The target was an 8-oxo-dGTP diphosphatase from Sphingomonadales, with the sequence: MLVVAVALRAADDRILMQQRNFSAVHGGLWEFPGGKVEDGESPEMAAVRELEEELAVRIEPDALVPVGFASGSTAGGKGPSRPLVILLYACSRWQGEPHPHEAEAIAWHACGAIHGLSMPPLDYPLAEALCSFLARKTI

The starting design was a 63-residue minibinder: HHHHDDDDDEEDEEELERFLRQARQVYRQIEEIMESDDPEYALQIYQAVERFIIQMIEQFLNR

Predicted starting complex, target first:
Amino acid sequence: MLVVAVALRAADDRILMQQRNFSAVHGGLWEFPGGKVEDGESPEMAAVRELEEELAVRIEPDALVPVGFASGSTAGGKGPSRPLVILLYACSRWQGEPHPHEAEAIAWHACGAIHGLSMPPLDYPLAEALCSFLARKTI
Amino acid sequence: HHHHDDDDDEEDEEELERFLRQARQVYRQIEEIMESDDPEYALQIYQAVERFIIQMIEQFLNR
Repeated sequence: MLVVAVALRAADDRILMQQRNFSAVHGGLWEFPGGKVEDGESPEMAAVRELEEELAVRIEPDALVPVGFASGSTAGGKGPSRPLVILLYACSRWQGEPHPHEAEAIAWHACGAIHGLSMPPLDYPLAEALCSFLARKTI
Repeated sequence: HHHHDDDDDEEDEEELERFLRQARQVYRQIEEIMESDDPEYALQIYQAVERFIIQMIEQFLNR
């Protein structure tokens, strides 16, 4: 399964996290917004589509910057475990104000604070990759 | 605080090595999918991940 996620980066370098609906699998956990890449869809277009659907945010595909990735398996899902790969992008330019249409809540966090959130297993290495990426961008 | 292009090359090399090891692990998972009953799906994933990794390497080398 191929999944994309996007770290929306505000001007003060805080990152938007969303809390999964309490009735969902992993309900109540915090994650980067995103979703599955559909057949015939590029990862960038999947990221654009998912952020509009989940947060009412419009992103140009060329504003997406690859940050890191994580791999594992689909634990707790229906049917057999399958390989899972999550591609994380960062994005500092978008239109619209983020609004949770499906998630329970959204909140902005400094990158160092993300590790204190309860997250799905693969979101922890993604957060680490993001913080390393942001540290490298400092002049 | 304008340029920091001197003394930290060892940390950069270690980070690149970790990145390449992580990329190799992902390629092995994709190869297992390609050997399964769904080779067309595996190829789509392989191409997407390959392009993503190439973009990351280019970004790393250009900083």

The site centred on a target strand running through P66, V67, G68 and F69. Both binder helices lay against it, surrounding target F69 with F19, Q22 and V26 from the first helix and F52, I53 and M56 from the second. At the margins, binder E15 and R51 formed salt bridges with target R136 and E44, respectively. All structures and outcomes described here were computed and remain predictions, unverified by measurement. Each step made one or two replacements in the parent, the best design up to that point.

The first step built Y41E from the starting design, and the variant was the stronger predicted binder. The tyrosine, on the second helix, had rested against target M1, which the glutamate only grazed. The nearby target R82 may have favored a negative charge, although the immediate contacts did not explain the gain. Y41E was carried forward.

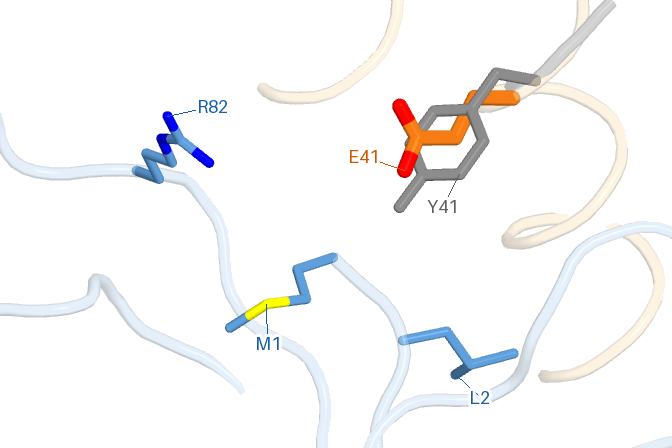
Y41E beside target M1, L2 and R82, with the old side chain in gray, the new one in orange and target residues in blue. Each close-up shows one of several predicted models, with close polar atoms joined by dashes; the text follows the consensus of the predictions, so the two can differ.

For I30W with F52L, predicted affinity was far lower than the parent's. Binder I30 had made no lasting contact, whereas F52 had nestled among target P66, G68, F69, L87, L88 and Y89. The variant could not be placed reliably. Leucine may have underfilled that hydrophobic patch, but the tryptophan could also have contributed.

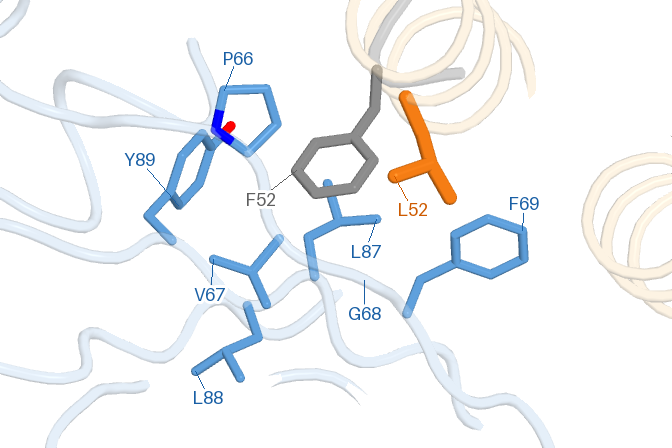
F52L, laid onto the parent's pose, among target P66 to F69 and L87 to Y89.

With E41F and R51A, modelled binding deteriorated. These second-helix replacements removed the acid near target M1 and the arginine that had paired with target E44. Either lost charge might have mattered, but no dependable binding geometry emerged to distinguish them.

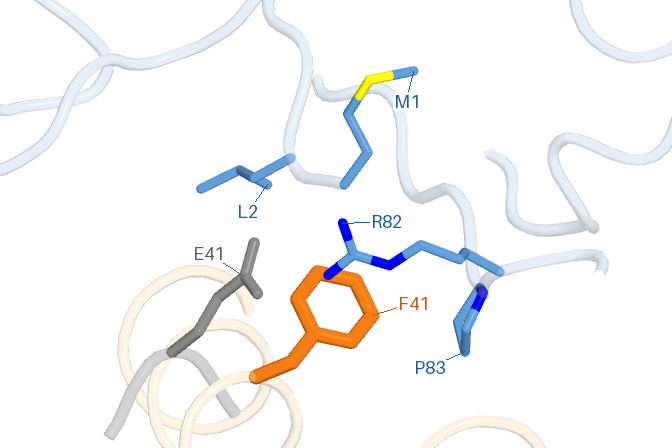
E41F near target M1, L2, R82 and P83.

Combining E41M with F52Y brought predicted binding down. The methionine only brushed target M1 and R82, while the tyrosine kept most of the phenylalanine's packing and added hydrogen bonds to the target backbone at V67, G68 and L88. Those bonds may not have repaid the cost of burying a hydroxyl, or the loss of the glutamate may have been responsible.

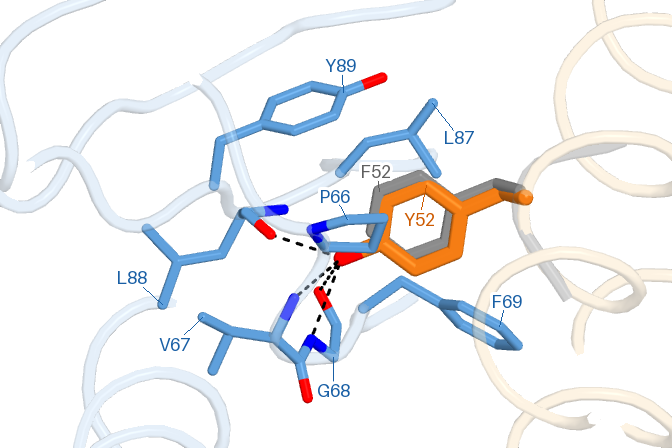
F52Y among target P66 to F69 and L87 to Y89.

The next variant carried Q55R and M56W, and was predicted to be much the stronger binder. On the second helix, Q55 had scarcely reached target E44 and P66. Arginine formed a salt bridge with the former, lay along the latter and hydrogen-bonded to the backbone of target L64. Tryptophan gave up methionine's contacts with target G68 and F69, but stayed against P66 and V67 and added a hydrogen bond to the V67 backbone. Both side chains thus combined packing with polar anchoring, although this step could not divide the credit. Both entered the parent.

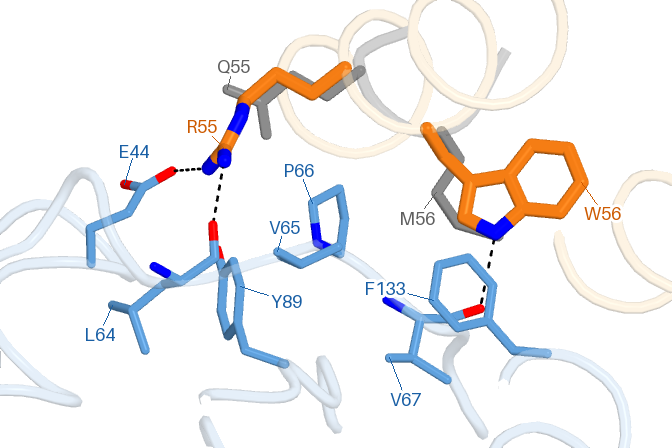
Q55R and M56W with target E44, L64 to P66, V67, Y89 and F133.

For Q29A, computed affinity was higher. In the parent, this first-helix glutamine had leaned on target S71 and G72, whereas alanine made only glancing contact with S71, P83 and V85. A flexible polar side chain may have cost more to immobilize and strip of water than its contacts returned. The alanine was retained.

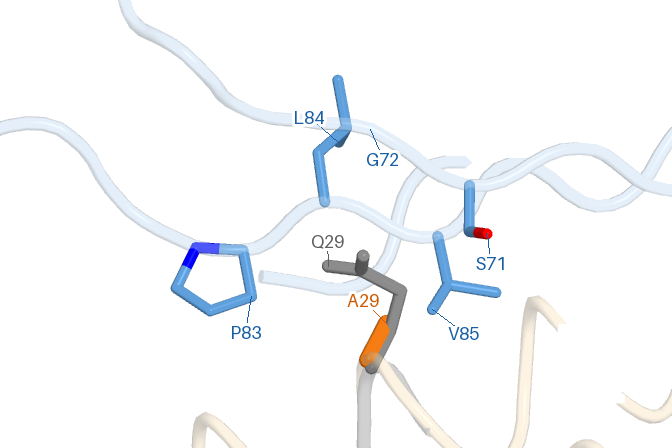
Q29A facing target S71, G72 and P83 to V85.

With R18Q, predicted binding held about steady. The first-helix arginine's hydrogen bond to target S132 gave way to glutamine contact with target E128, apparently an even exchange. The parent kept its arginine.

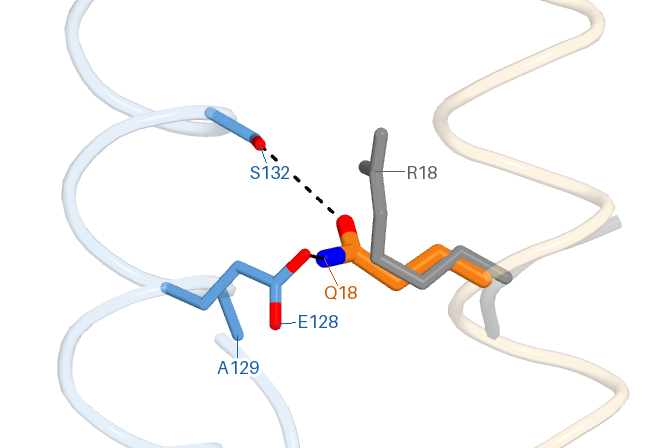
R18Q beside target E128, A129 and S132.

R18H together with W56V lowered the expected binding. Histidine lost the bond to target S132 and hardly reached E128, while valine touched target P66 but neither met V67 nor bonded to its backbone. Binder Q59 also left P66, and binder F60 replaced R63 against target R136. The shorter reach of either replacement could have accounted for the decline.

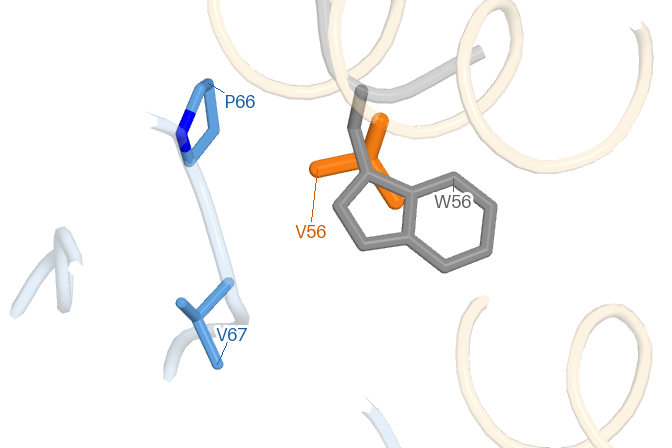
W56V opposite target P66 and V67.

The W56L variant, built from the same parent, was by far the weaker predicted binder. Leucine contacted target P66, V67 and F69, but could not reproduce the hydrogen bond to V67, and binder Q59 again lost P66. A new salt bridge between binder R18 and target E128 did not compensate. Hydrophobic contact alone therefore seemed a poor substitute for the broad indole ring and its NH donor.

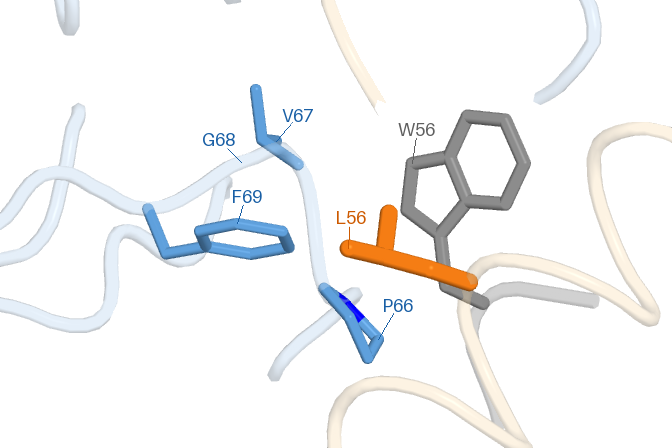
W56L against target P66 to F69.

For F52I with R55M, modelled affinity was far lower. Isoleucine fell short of target L88 and Y89, which phenylalanine had reached. Methionine preserved the contact with target P66 but lost both the E44 salt bridge and the L64 backbone bond. Farther along the helix, binder E41 lost a salt bridge that it had by then formed with target R82. The damage could not be assigned to either replacement alone.

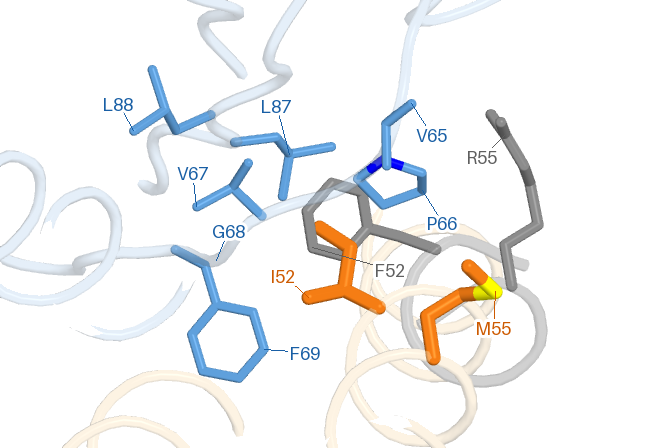
F52I and R55M with target V65 to F69, L87 and L88.

With V26A, predicted binding improved. Alanine kept the valine's contacts with target F69 and V85, and its backbone hydrogen-bonded to target S71 in place of that of binder Q25. Binder R18 meanwhile left target S132, bonded to the V67 backbone and settled against E128 and A129. The smaller side chain plausibly let the first helix seat more favorably, and this variant became the parent.

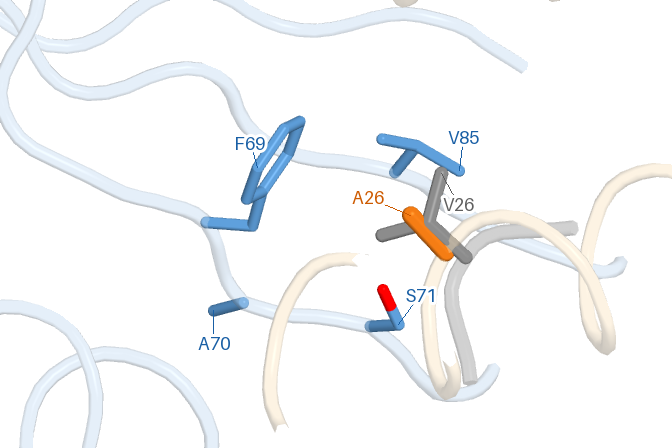
V26A beside target F69, A70, S71 and V85.

Q22Y sent computed binding down. The first-helix glutamine had hydrogen-bonded to the backbone of target F69 and P125. Tyrosine touched both but bonded to target E128 instead, while binder R18 lost its V67 bond and binder R21 its salt bridge with E128. The ring appeared to disturb a polar network that suited the slimmer amide.

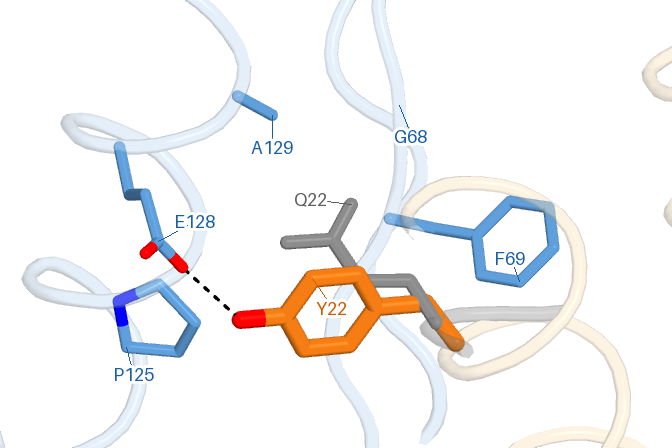
Q22Y among target G68, F69, P125, E128 and A129.

The F19I variant was predicted to be a much weaker binder than the parent. Phenylalanine had reached from the first helix to cover target G68 and F69, whereas isoleucine maintained no stable contact, and binder R18 and R21 lost interactions with target E128. Because glycine leaves the strand surface exposed, a long, flat side chain probably fitted there better than a short, branched one.

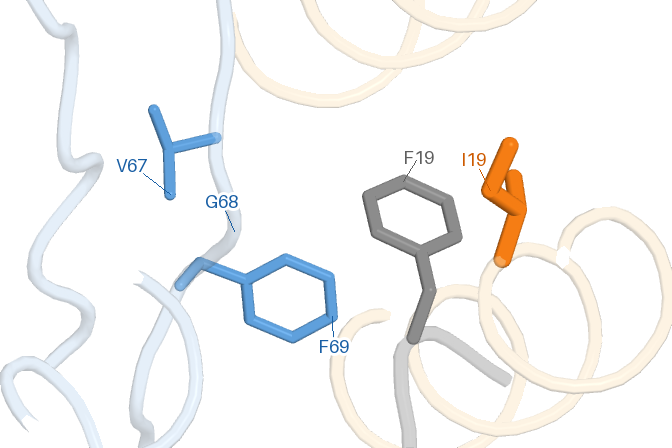
F19I opposite target V67, G68 and F69.

R18Q was then repeated in the parent containing A26, and predicted affinity was lower. Glutamine bonded to target S132, but arginine's bond to the target V67 backbone and its contacts with E128 and A129 were gone, as was the salt bridge from binder R21. The previously neutral replacement had presumably become costly because the arginine had acquired a larger role after V26A.

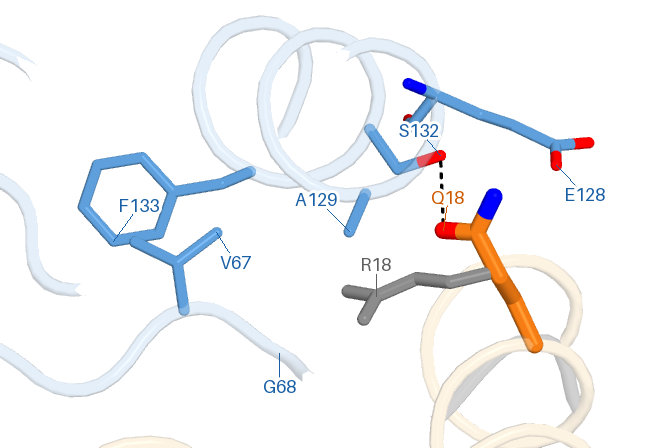
R18Q with target V67, G68, E128, A129, S132 and F133.

With W56M, which restored the starting residue, modelled binding deteriorated sharply. Methionine spread across target P66 to F69 but made no hydrogen bond to V67, and binder R18, F19 and R21 each lost an interaction. Since R55 remained, this step isolated the tryptophan's value and suggested that it had contributed to the earlier joint gain.

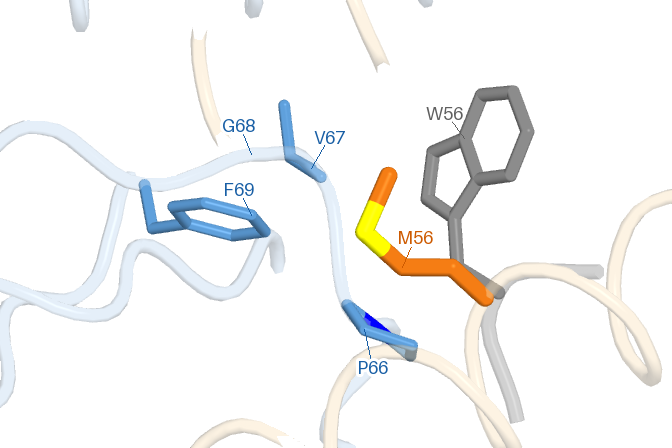
W56M along target P66 to F69.

F19L with Q25N drove expected binding far down. Leucine retained target F69 but not G68, while position 25, previously just within reach of target S71, gained a backbone hydrogen bond to it. Binder E15 also lost its salt bridge with target R136. The result agreed with a need for the ring at position 19, though an effect of the asparagine could not be excluded.

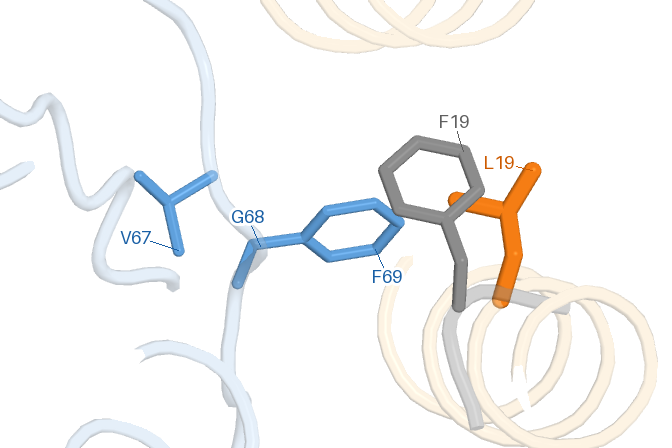
F19L facing target V67, G68 and F69.

The variant combining I33M and W56L was much the weaker predicted binder. Methionine met target P83 as isoleucine had, whereas leucine again lacked the bond to the target V67 backbone, and binder D12 lost its salt bridge with target R136. Given its earlier effect alone, W56L was the likelier cause.

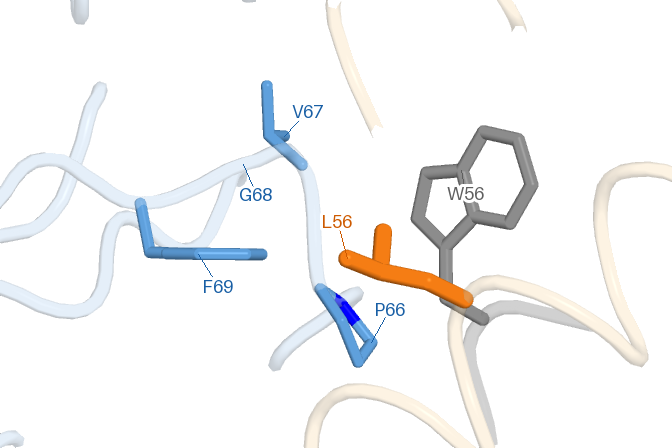
W56L beside target P66, V67, G68 and F69.

For A23E, computed affinity was lower than the parent's. Both side chains touched target F69, but with glutamate the first helix lost polar links from R18, R21 and Q22 to target V67, E128 and P125, respectively. A larger, charged group against the aromatic ring probably unsettled the helix.

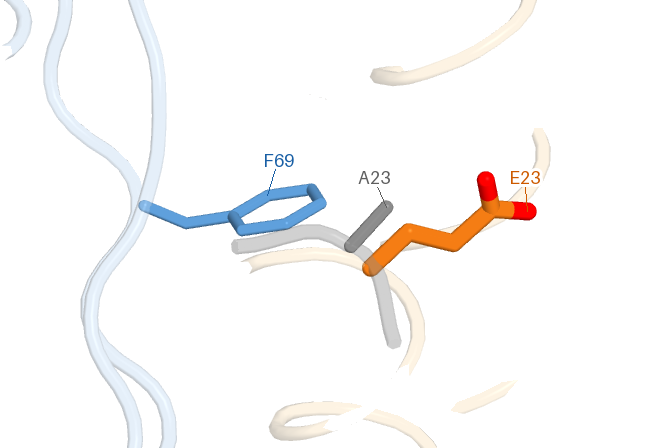
A23E next to target F69.

The best design was therefore the parent established by V26A, carrying Y41E, Q55R, M56W, Q29A and V26A. It was predicted to bind far better than the starting design, through a confidently modelled interface.

Its sequence was: HHHHDDDDDEEDEEELERFLRQARQAYRAIEEIMESDDPEEALQIYQAVERFIIRWIEQFLNR

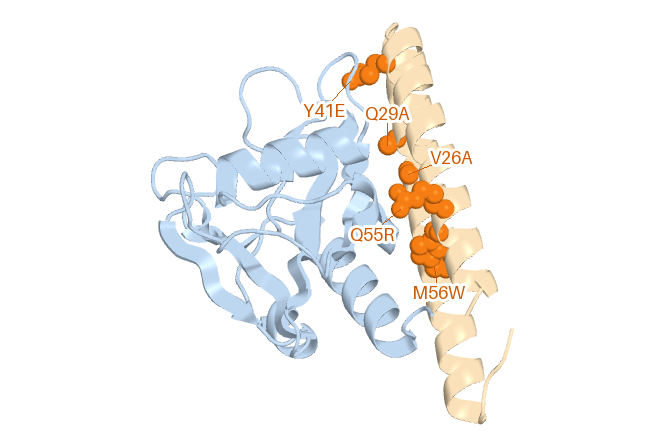
The final complex, with the target in pale blue, the binder in pale orange and side chains differing from the start as orange spheres.

Taken together, the predictions favored aromatic cover of the target strand from P66 to F69. This meant phenylalanine at binder position 19, tryptophan at 56, where it could also bond to the V67 backbone, and probably phenylalanine at 52, which was altered only in paired replacements. Where the first helix passed target F69, S71 and V85, they favored small side chains, with alanine at 23, 26 and 29.

Around this core, the favored polar residues reached exposed backbone or complementary charge. Binder R18 and Q22 bonded to the target main chain, E41 paired with target R82, and R55, never tested alone, engaged both target E44 and the L64 backbone. The predictions argued against aliphatic substitutes for the aromatic residues, a bulky ring at 22 and an acid against target F69, even where such replacements brought new contacts of their own.